# Nanobody substitutions against a Stenotrophomonas nitrite transporter

The surface this nanobody covers combines helices and strands, with a hydrophobic patch of leucines and valines bordered by acidic residues and arginines. The target is a nitrite transporter from Stenotrophomonas, possibly just one domain of it.

Target sequence: MNIDLEKYLDVVWVSGGRQFPELDCYGVVNEVRRDLGLDPWDEYPGATRADLAELAEEAALQHAGSDLVEGAVAFCYQGSVVTHVAVLVEVEGRMCALECNDGRNVTVLPVARFECRFNRVEYYA

Starting nanobody: QLQLVESGGGLVQAGGSMRLSCAASRNIDYDYMGWHRQAPGKQRELVAKILLDVTRYADSVKGRFTISRDNTKNTVYLQMNSLKVEDTAVYYCAAYDADYLGDYWGQGTQVTVSS

The two are predicted to dock like this:
């Protein structure tokens, strides 16, 4: 595992959170990308879950579609609307989604199980 | 559908040790699992949780309790050492947000610590 999972179990979900340990679903994406040594995406300060559809449209103009690779960003759809984001991390040779949700904070799940929660998931890097 | 069955509870004297087991009905290698407890007249509280190899504990049990898992048996354990009377509670096994349909809970197992 290329990230310190113990660090991420200290994250507390905060709407619009961008600074560890207070992060939302998007804030955790950039925290993981920085820890992996990847370029973080734009922060979109002030954006919350209500803004994810617009955030995803802008990000898709700035980033290429991606295979399942570590650091890729998952855009998670319900119908035609992005309602959640996550970031990919490799755990013991298996690609997993690391995500942060209100109440649960950080969880990590194999991509196939993660994708079952949404109508569609698209990946960008 | 995930089912969780706790066992191993009972009566133990203060200072003693006890191990609780939580058998899962399917593979739980990547599931976020935990133990909670509820003492009489109190709210249910987290005791310990485990995700992969990473563990977290309530302050009241640090150094005395150990959560672990055996993925070949689809089982999570809670090893409880140096037990105190205040550890008396019903202990529940949990799987958090499993199958994306919410939390799954076992039926609970009673632990009673006598002085």
């Amino acid at each position: 595992m290329n990230i310190d999972l113990e660090k991420y179990l200290d994250v507390v979900w905060v709407s619009g959170g961008r600074q560890f340990p207070e992060l939302d679903c998007y804030g955790v994406v950039n925290e993981v990308r920085r820890d992996l040594g990847l370029d973080p995406w734009d922060e979109y300060p002030g954006a919350t879950r209500a803004d994810l559809a617009e955030l995803a449209e802008e990000a898709a103009l700035q980033h290429a579609g991606s295979d399942l690779v570590e650091g890729a960003v998952a855009f998670c759809y319900q119908g035609s609307v992005v309602t959640h984001v996550a970031v990919l991390v490799e755990v013991e040779g298996r690609m997993c989604a690391l995500e942060c949700n209100d109440g649960r904070n950080v969880t990590v799940l194999p991509v196939a199980r993660f994708e079952c929660r949404f109508n569609r998931v698209e990946y960008y890097a | 559908q995930l089912q969780l069955v706790e066992s191993g509870g009972g009566l133990v004297q203060a200072g003693g040790s006890m191990r609780l087991s939580c058998a899962a009905s399917r593979n739980i290698d990547y599931d976020y699992m935990g133990w909670h407890r509820q003492a009489p007249g109190k709210q249910r509280e987290l005791v310990a949780k485990i995700l992969l190899d990473v563990t977290r504990y309530a302050d009241s049990v640090k150094g005395r309790f150990t959560i672990s898992r055996d993925n070949t048996k689809n089982t999570v354990y809670l090893q409880m050492n140096s037990l105190k009377v205040e550890d008396t509670a019903v202990y529940y096994c949990a799987a958090y947000d499993a199958d994306y349909l919410g939390d799954y809970w076992g039926q609970g197992t009673q632990v009673t610590v006598s002085s």

All structures and binding effects here are computed, not measured. Numbering runs sequentially along each chain rather than following an antibody scheme. Substitutions are always in the binder, and each design is built on and compared with the baseline, meaning the best design so far.

## 1. Positions 30 and 100

Tyrosine 30 goes to alanine and tyrosine 100 to phenylalanine. Tyr30, in CDR1, rests on target Arg94, Cys96 and Pro110, while Tyr100, in CDR3, lies against target Leu109 and Arg117.

The pair is predicted to be harmful, and no reliable binding pose emerges. Losing either the ring at 30 or the hydroxyl at 100 could be responsible.

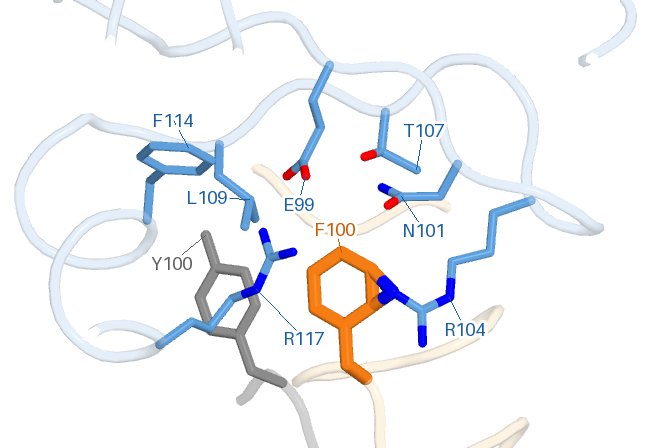
Tyrosine 100 to phenylalanine near target Asn101, Leu109 and Arg117, with the old side chain gray, the new one orange and target residues blue. Throughout, dashed lines are the polar contacts of just the one model drawn; the discussion ignores those that don't recur across predictions.

## 2. Positions 30, 99 and 101

This design changes tyrosine 30 to phenylalanine, aspartate 99 to glutamate and leucine 101 to glutamine. Tyr30 covers the patch around target Cys96. In CDR3, Asp99 only grazes target Arg113, and Leu101 has no lasting contact.

The calculation strongly favors the combination, which becomes the baseline. Phe30 adds target Val91 to its contacts, Glu99 forms a salt bridge with target Arg113, and Gln101 stays unengaged. Glutamate's longer reach plausibly helps, although no substitution is isolated.

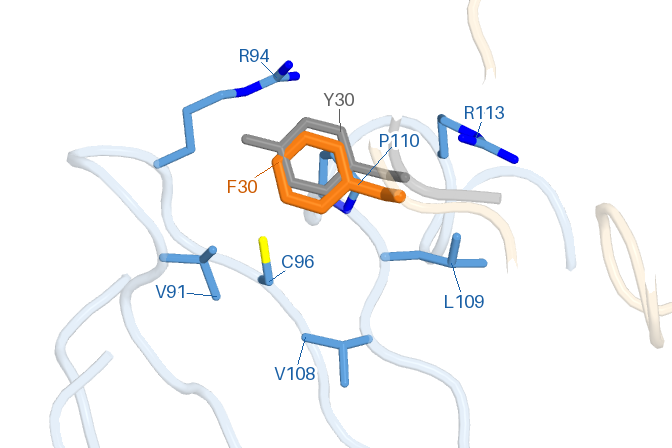
Tyrosine 30 to phenylalanine beside target Val91, Arg94, Cys96 and Pro110.

## 3. Positions 32, 51 and 97

The substitutions are tyrosine 32 to phenylalanine, leucine 51 to glycine and aspartate 97 to leucine, one in each CDR. Tyr32 touches target Leu9 and Asn105, and Leu51 touches target Leu5. Asp97 pairs with target Arg104 and hydrogen-bonds to the backbone of target Asn105.

Predicted binding falls sharply, and the binder cannot be placed with confidence. Removing hydrophobic packing and a salt bridge together may be too costly.

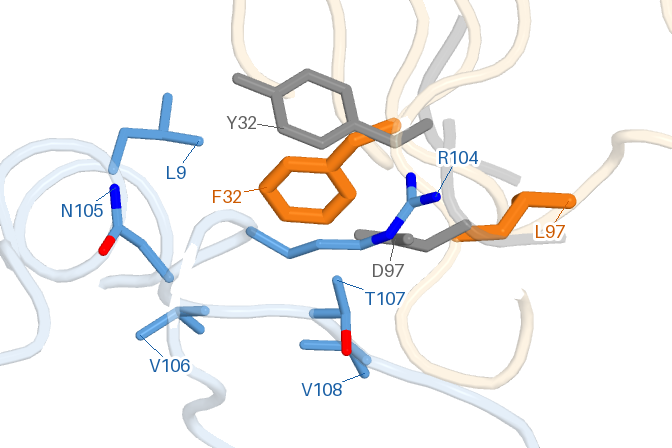
Tyrosine 32 to phenylalanine and aspartate 97 to leucine near target Leu9, Arg104 and Asn105.

## 4. Positions 56 and 100

Arginine 56 goes to glutamate and tyrosine 100 to phenylalanine. Arg56, in CDR2, forms salt bridges with target Glu6 and Asp10 and hydrogen-bonds to the Glu6 backbone. Tyr100 hydrogen-bonds to target Asn101 and leans on target Arg104 and Arg117.

The calculation strongly disfavors this design. Glu56 sits near target Asp10, probably turning attraction into repulsion. Phe100 still touches target Asn101 and Arg117 but lacks the hydrogen bond.

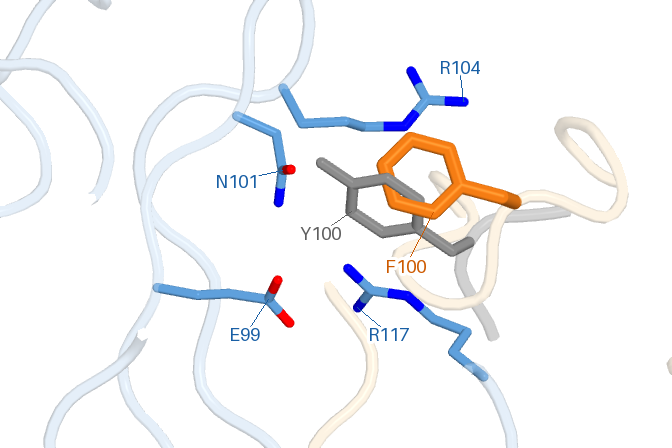
Tyrosine 100 to phenylalanine with target Asn101, Arg104 and Arg117.

## 5. Position 30

The only substitution is phenylalanine 30 to serine, where the ring lies on target Val91, Arg94, Cys96 and Pro110.

It is predicted to be very harmful, leaving no dependable pose. Small, polar serine presumably cannot cover this mostly nonpolar patch.

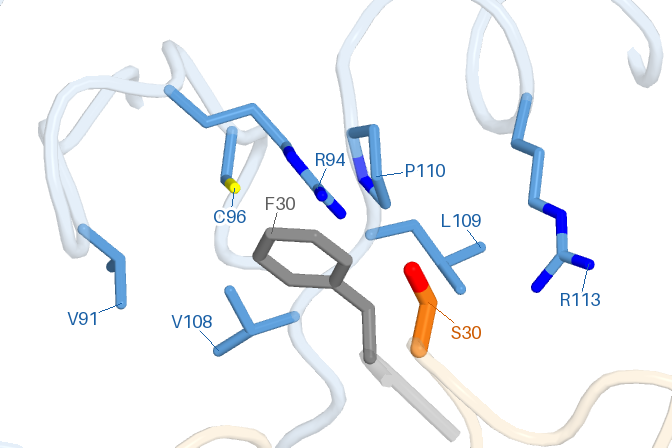
Phenylalanine 30 to serine beside target Val91, Arg94, Cys96 and Pro110.

## 6. Positions 51 and 97

Leucine 51 changes to phenylalanine and aspartate 97 to tyrosine. Leu51 contacts target Leu5, and Asp97 engages target Arg104 and Asn105.

The pair is predicted to diminish binding greatly, and the pose becomes uncertain. Crowding by either ring and loss of the salt bridge are both possible causes.

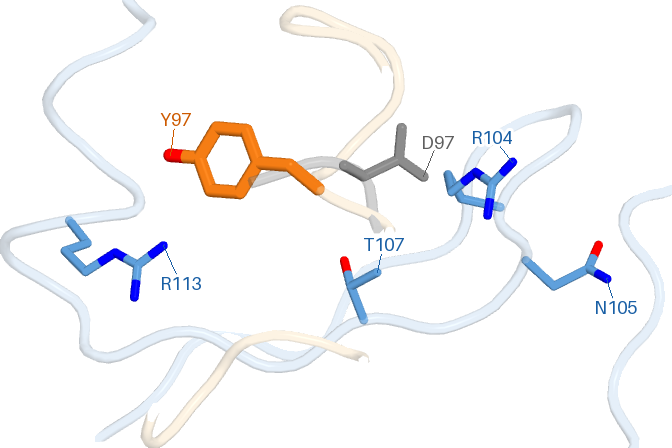
Aspartate 97 to tyrosine near target Arg104, Asn105 and Thr107.

## 7. Positions 96 and 99

Tyrosine 96 goes to phenylalanine and glutamate 99 to glutamine. Tyr96, in CDR3, just brushes target Asn105, while Glu99 pairs with target Arg113.

The change is predicted to be harmless, with no clear gain, so the baseline stays. Phe96 settles against target Arg104 and Thr107, and Gln99 hydrogen-bonds to target Arg113. These contacts may offset the salt bridges lost at binder positions 97 and 99.

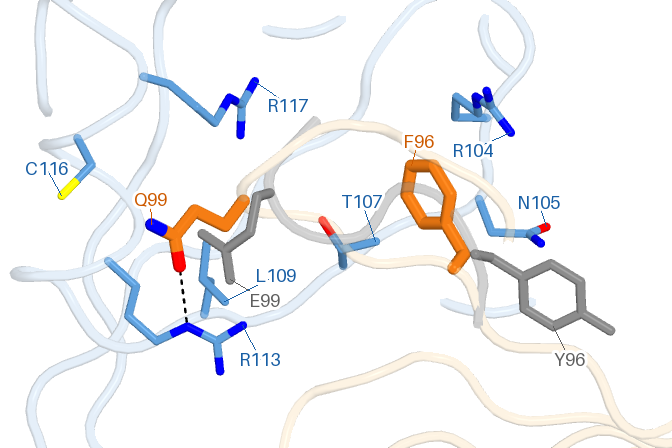
Tyrosine 96 to phenylalanine and glutamate 99 to glutamine with target Arg104, Thr107 and Arg113.

## 8. Positions 26, 31 and 99

This design takes arginine 26 to lysine, aspartate 31 to glutamate and glutamate 99 to arginine. All surround target Arg113: Arg26 as a nearby positive charge, Asp31 and Glu99 as salt-bridge partners.

It is heavily disfavored by the calculation, with no convincing pose. Repulsion between binder Arg99 and target Arg113 is a reasonable suspect, though the CDR1 substitutions may contribute.

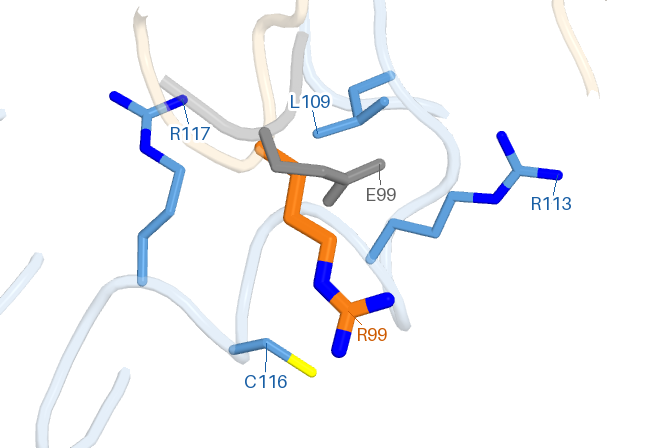
Glutamate 99 to arginine near target Leu109, Arg113 and Arg117.

## 9. Positions 30 and 32

Phenylalanine 30 returns to tyrosine, and tyrosine 32 goes to aspartate. Phe30 covers target Val91, Arg94, Cys96 and Pro110, while Tyr32 touches target Leu9 and Asn105.

The pair is predicted to boost binding and is carried forward. Tyr30 keeps target Cys96 and Pro110, and Asp32 has no consistent partner. The pose shifts, bringing binder Tyr96 onto target Arg104 and Thr107 and binder Arg56 onto target Leu9, while binder Asp97 leaves target Arg104. The substituted residues' own contacts do not explain the gain, but this repositioning might.

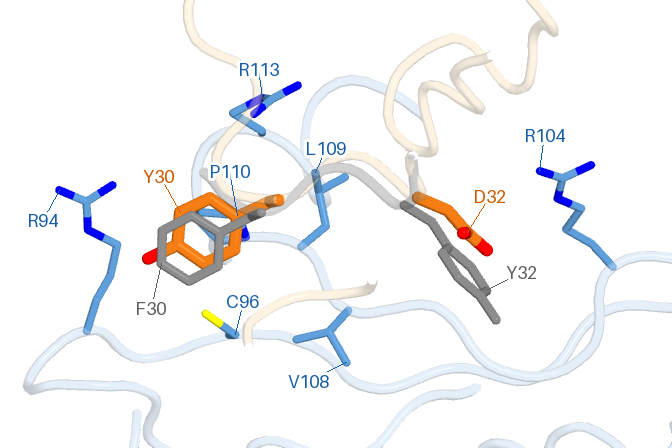
Phenylalanine 30 to tyrosine and tyrosine 32 to aspartate with target Cys96, Arg104 and Pro110.

## 10. Positions 30 and 56

Tyrosine 30 changes to arginine and arginine 56 to lysine. Tyr30 sits on target Cys96 and Pro110, and Arg56 engages target Glu6, Leu9 and Asp10.

Modelled binding drops steeply, and no trustworthy pose remains. Arginine may suit the nonpolar patch poorly, and lysine may not reproduce arginine's hydrogen-bond geometry.

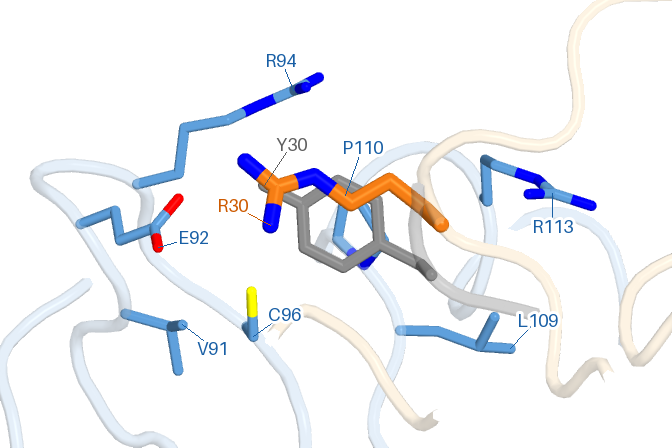
Tyrosine 30 to arginine beside target Arg94, Cys96 and Pro110.

## 11. Position 54

Valine 54 goes to alanine, at a CDR2 site pressed against target helix residues Leu5, Glu6 and Leu9.

This is predicted to be helpful and joins the baseline. Ala54 keeps the same neighbors, while binder Leu51 regains target Leu5, binder Tyr30 reaches target Leu109, and binder Asp32 forms a salt bridge with target Arg104. The smaller side chain probably lets the nanobody seat more snugly.

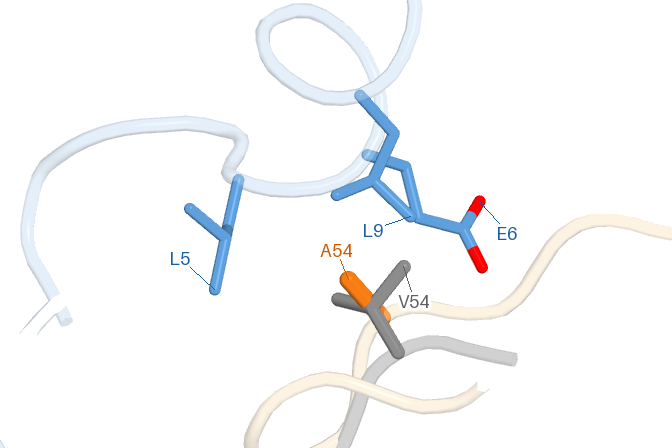
Valine 54 to alanine against target Leu5, Glu6 and Leu9.

## 12. Position 52

Leucine 52 changes to histidine. This CDR2 leucine nestles among target Leu5, Val91 and Val108.

The calculation strongly disfavors it. His52 retains only target Val91, suggesting that a flat, polar ring fits this hydrophobic cluster poorly.

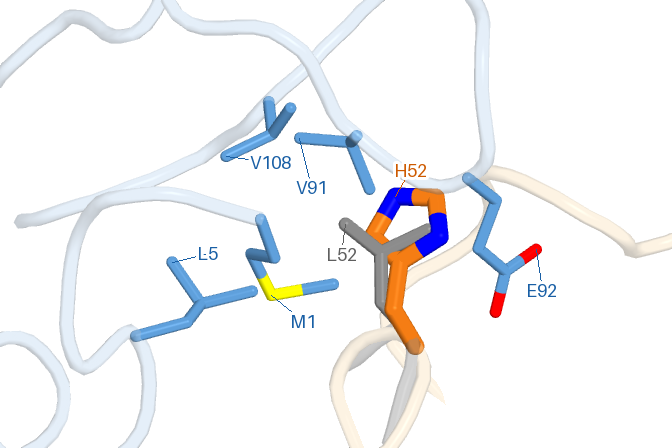
Leucine 52 to histidine with target Leu5, Val91 and Val108.

## 13. Position 56

Arginine 56 to glutamate now appears alone. Arg56 hydrogen-bonds to the target Glu6 backbone, lies along target Leu9 and pairs with target Asp10.

It is predicted to be very harmful. Those interactions vanish, and Glu56 faces target Asp10, making charge repulsion a likely cause.

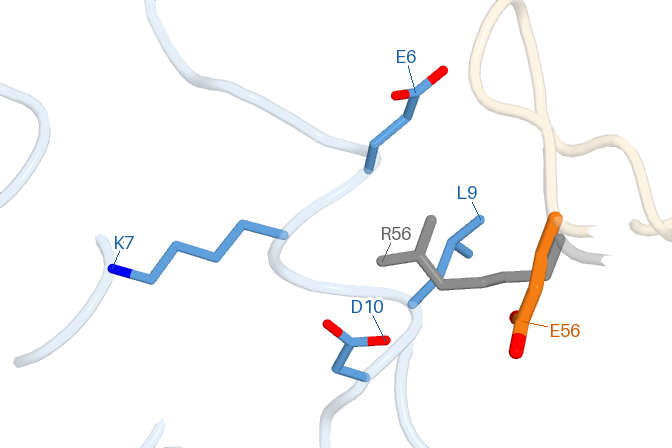
Arginine 56 to glutamate near target Glu6, Leu9 and Asp10.

## 14. Positions 56 and 99

Arginine 56 goes to tryptophan and glutamate 99 to glutamine. Arg56 spans target Glu6, Leu9 and Asp10, while Glu99 touches target Leu109 and pairs with target Arg113.

Predicted binding is about unchanged, and the baseline stands. Trp56 rests on target Leu9, and Gln99 hydrogen-bonds to target Arg113. Packing and neutral hydrogen bonding can apparently replace these salt bridges.

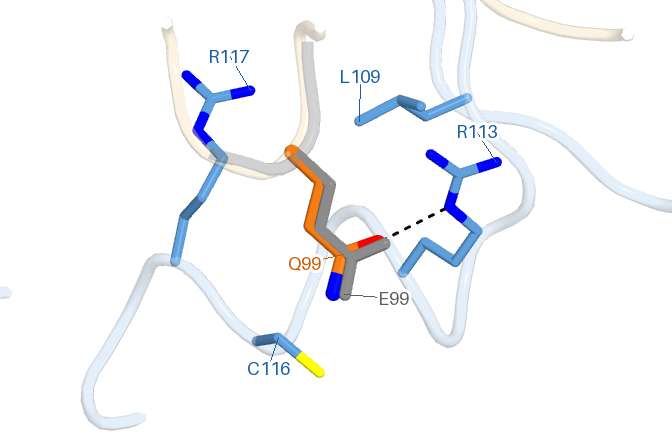
Glutamate 99 to glutamine beside target Leu109 and Arg113.

## 15. Positions 96, 98 and 101

The substitutions are tyrosine 96 to aspartate, alanine 98 to glutamate and glutamine 101 to tyrosine. Tyr96 lies on target Arg104 and Thr107. Ala98 touches target Thr107 and Leu109 and makes a backbone hydrogen bond to target Arg117, which Gln101 also contacts.

The set is predicted to diminish binding greatly. Asp96 gains a salt bridge to target Arg104, but binder Asp32 loses its own. Glu98 makes only glancing contact and Tyr101 nothing steady, so lost CDR3 packing is a plausible cause.

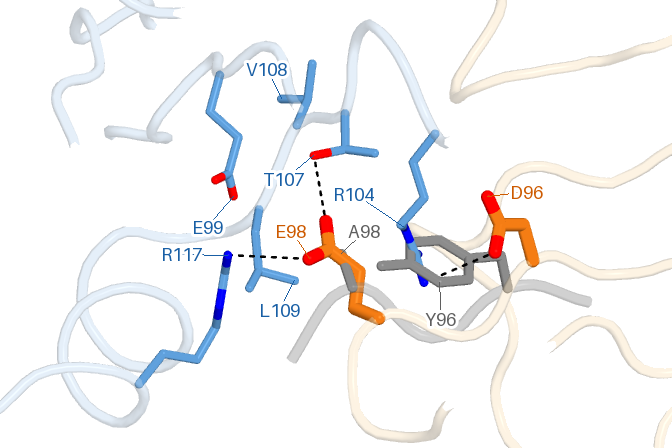
Tyrosine 96 to aspartate and alanine 98 to glutamate with target Arg104, Thr107 and Leu109.

## 16. Positions 30, 96 and 97

Tyrosine 30 goes to asparagine, tyrosine 96 to glutamate and aspartate 97 to threonine. Tyr30 covers target Cys96, Leu109 and Pro110, Tyr96 meets target Arg104 and Thr107, and Asp97 skims target Arg113.

The design is strongly disfavored by the calculation and has no well-defined pose. Removing both aromatic rings probably sacrifices too much packing.

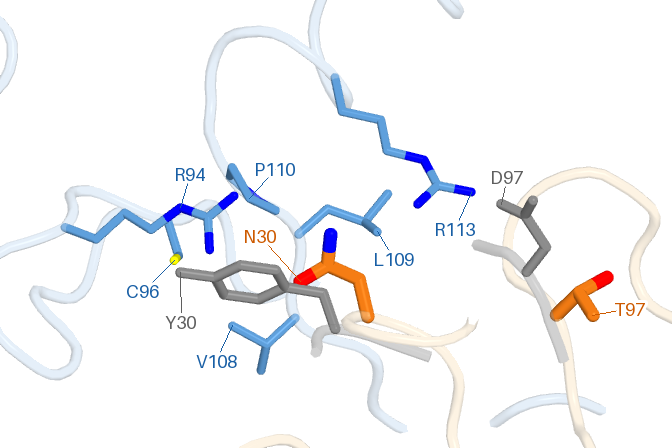
Tyrosine 30 to asparagine and aspartate 97 to threonine near target Cys96, Pro110 and Arg113.

## 17. Positions 54 and 99

Alanine 54 changes to aspartate and glutamate 99 to methionine. Ala54 abuts target Leu5, Glu6 and Leu9, and Glu99 engages target Leu109 and Arg113.

The pair is predicted to be very harmful, with no reliable placement. Asp54 would put a negative charge beside target Glu6, and Met99 would be a poor polar partner for target Arg113. Either could matter.

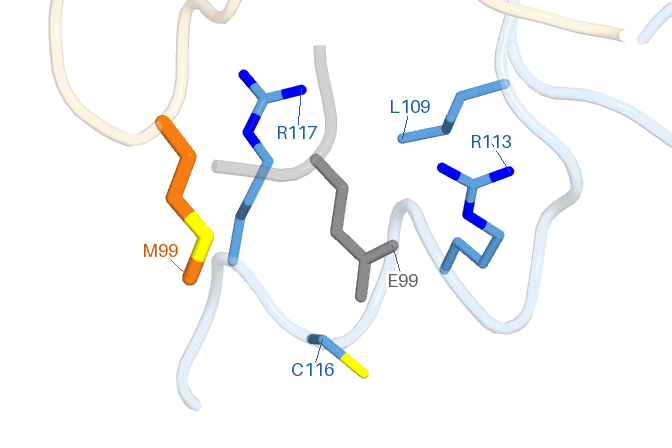
Glutamate 99 to methionine, laid onto the baseline's pose, near target Leu109 and Arg113.

## What the predictions favor

The best overall is design 11, predicted to be far better than the start. It carries tyrosine 32 to aspartate, valine 54 to alanine, aspartate 99 to glutamate and leucine 101 to glutamine, and its interface is modelled with confidence.

Final sequence: QLQLVESGGGLVQAGGSMRLSCAASRNIDYDDMGWHRQAPGKQRELVAKILLDATRYADSVKGRFTISRDNTKNTVYLQMNSLKVEDTAVYYCAAYDAEYQGDYWGQGTQVTVSS

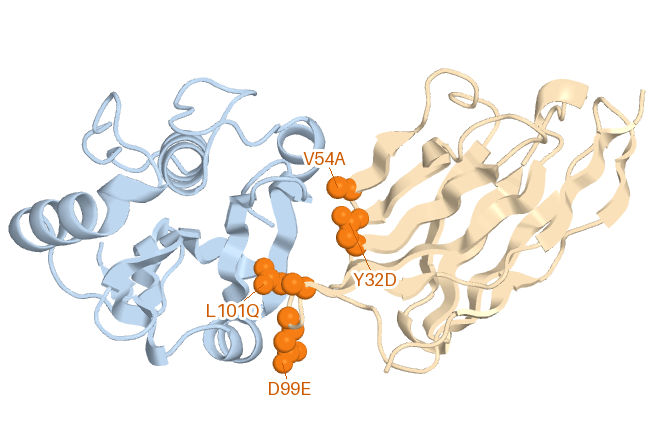
The final complex, with the target pale blue, the binder pale orange and side chains that differ from the start as orange spheres.

The clearest preferences come from single substitutions. The predictions favor an aromatic ring at binder position 30 over target Cys96 and Pro110, leucine at binder position 52 among target Leu5, Val91 and Val108, and a small alanine at binder position 54 against the helix. Binder position 56 suits arginine, facing target Leu9 and Asp10, though tryptophan appears tolerated.

Combined substitutions give weaker evidence. They point to an aromatic residue at binder position 96, a small one at 98, and glutamate or glutamine at 99 to meet target Arg113, with binder Asp32 pairing with target Arg104.

The predictions argue against serine at binder position 30, histidine at 52 and a negative charge at 56. More tentatively, they also disfavor an acid at 54, a positive charge at 99, and trading CDR3 packing for extra acidic side chains.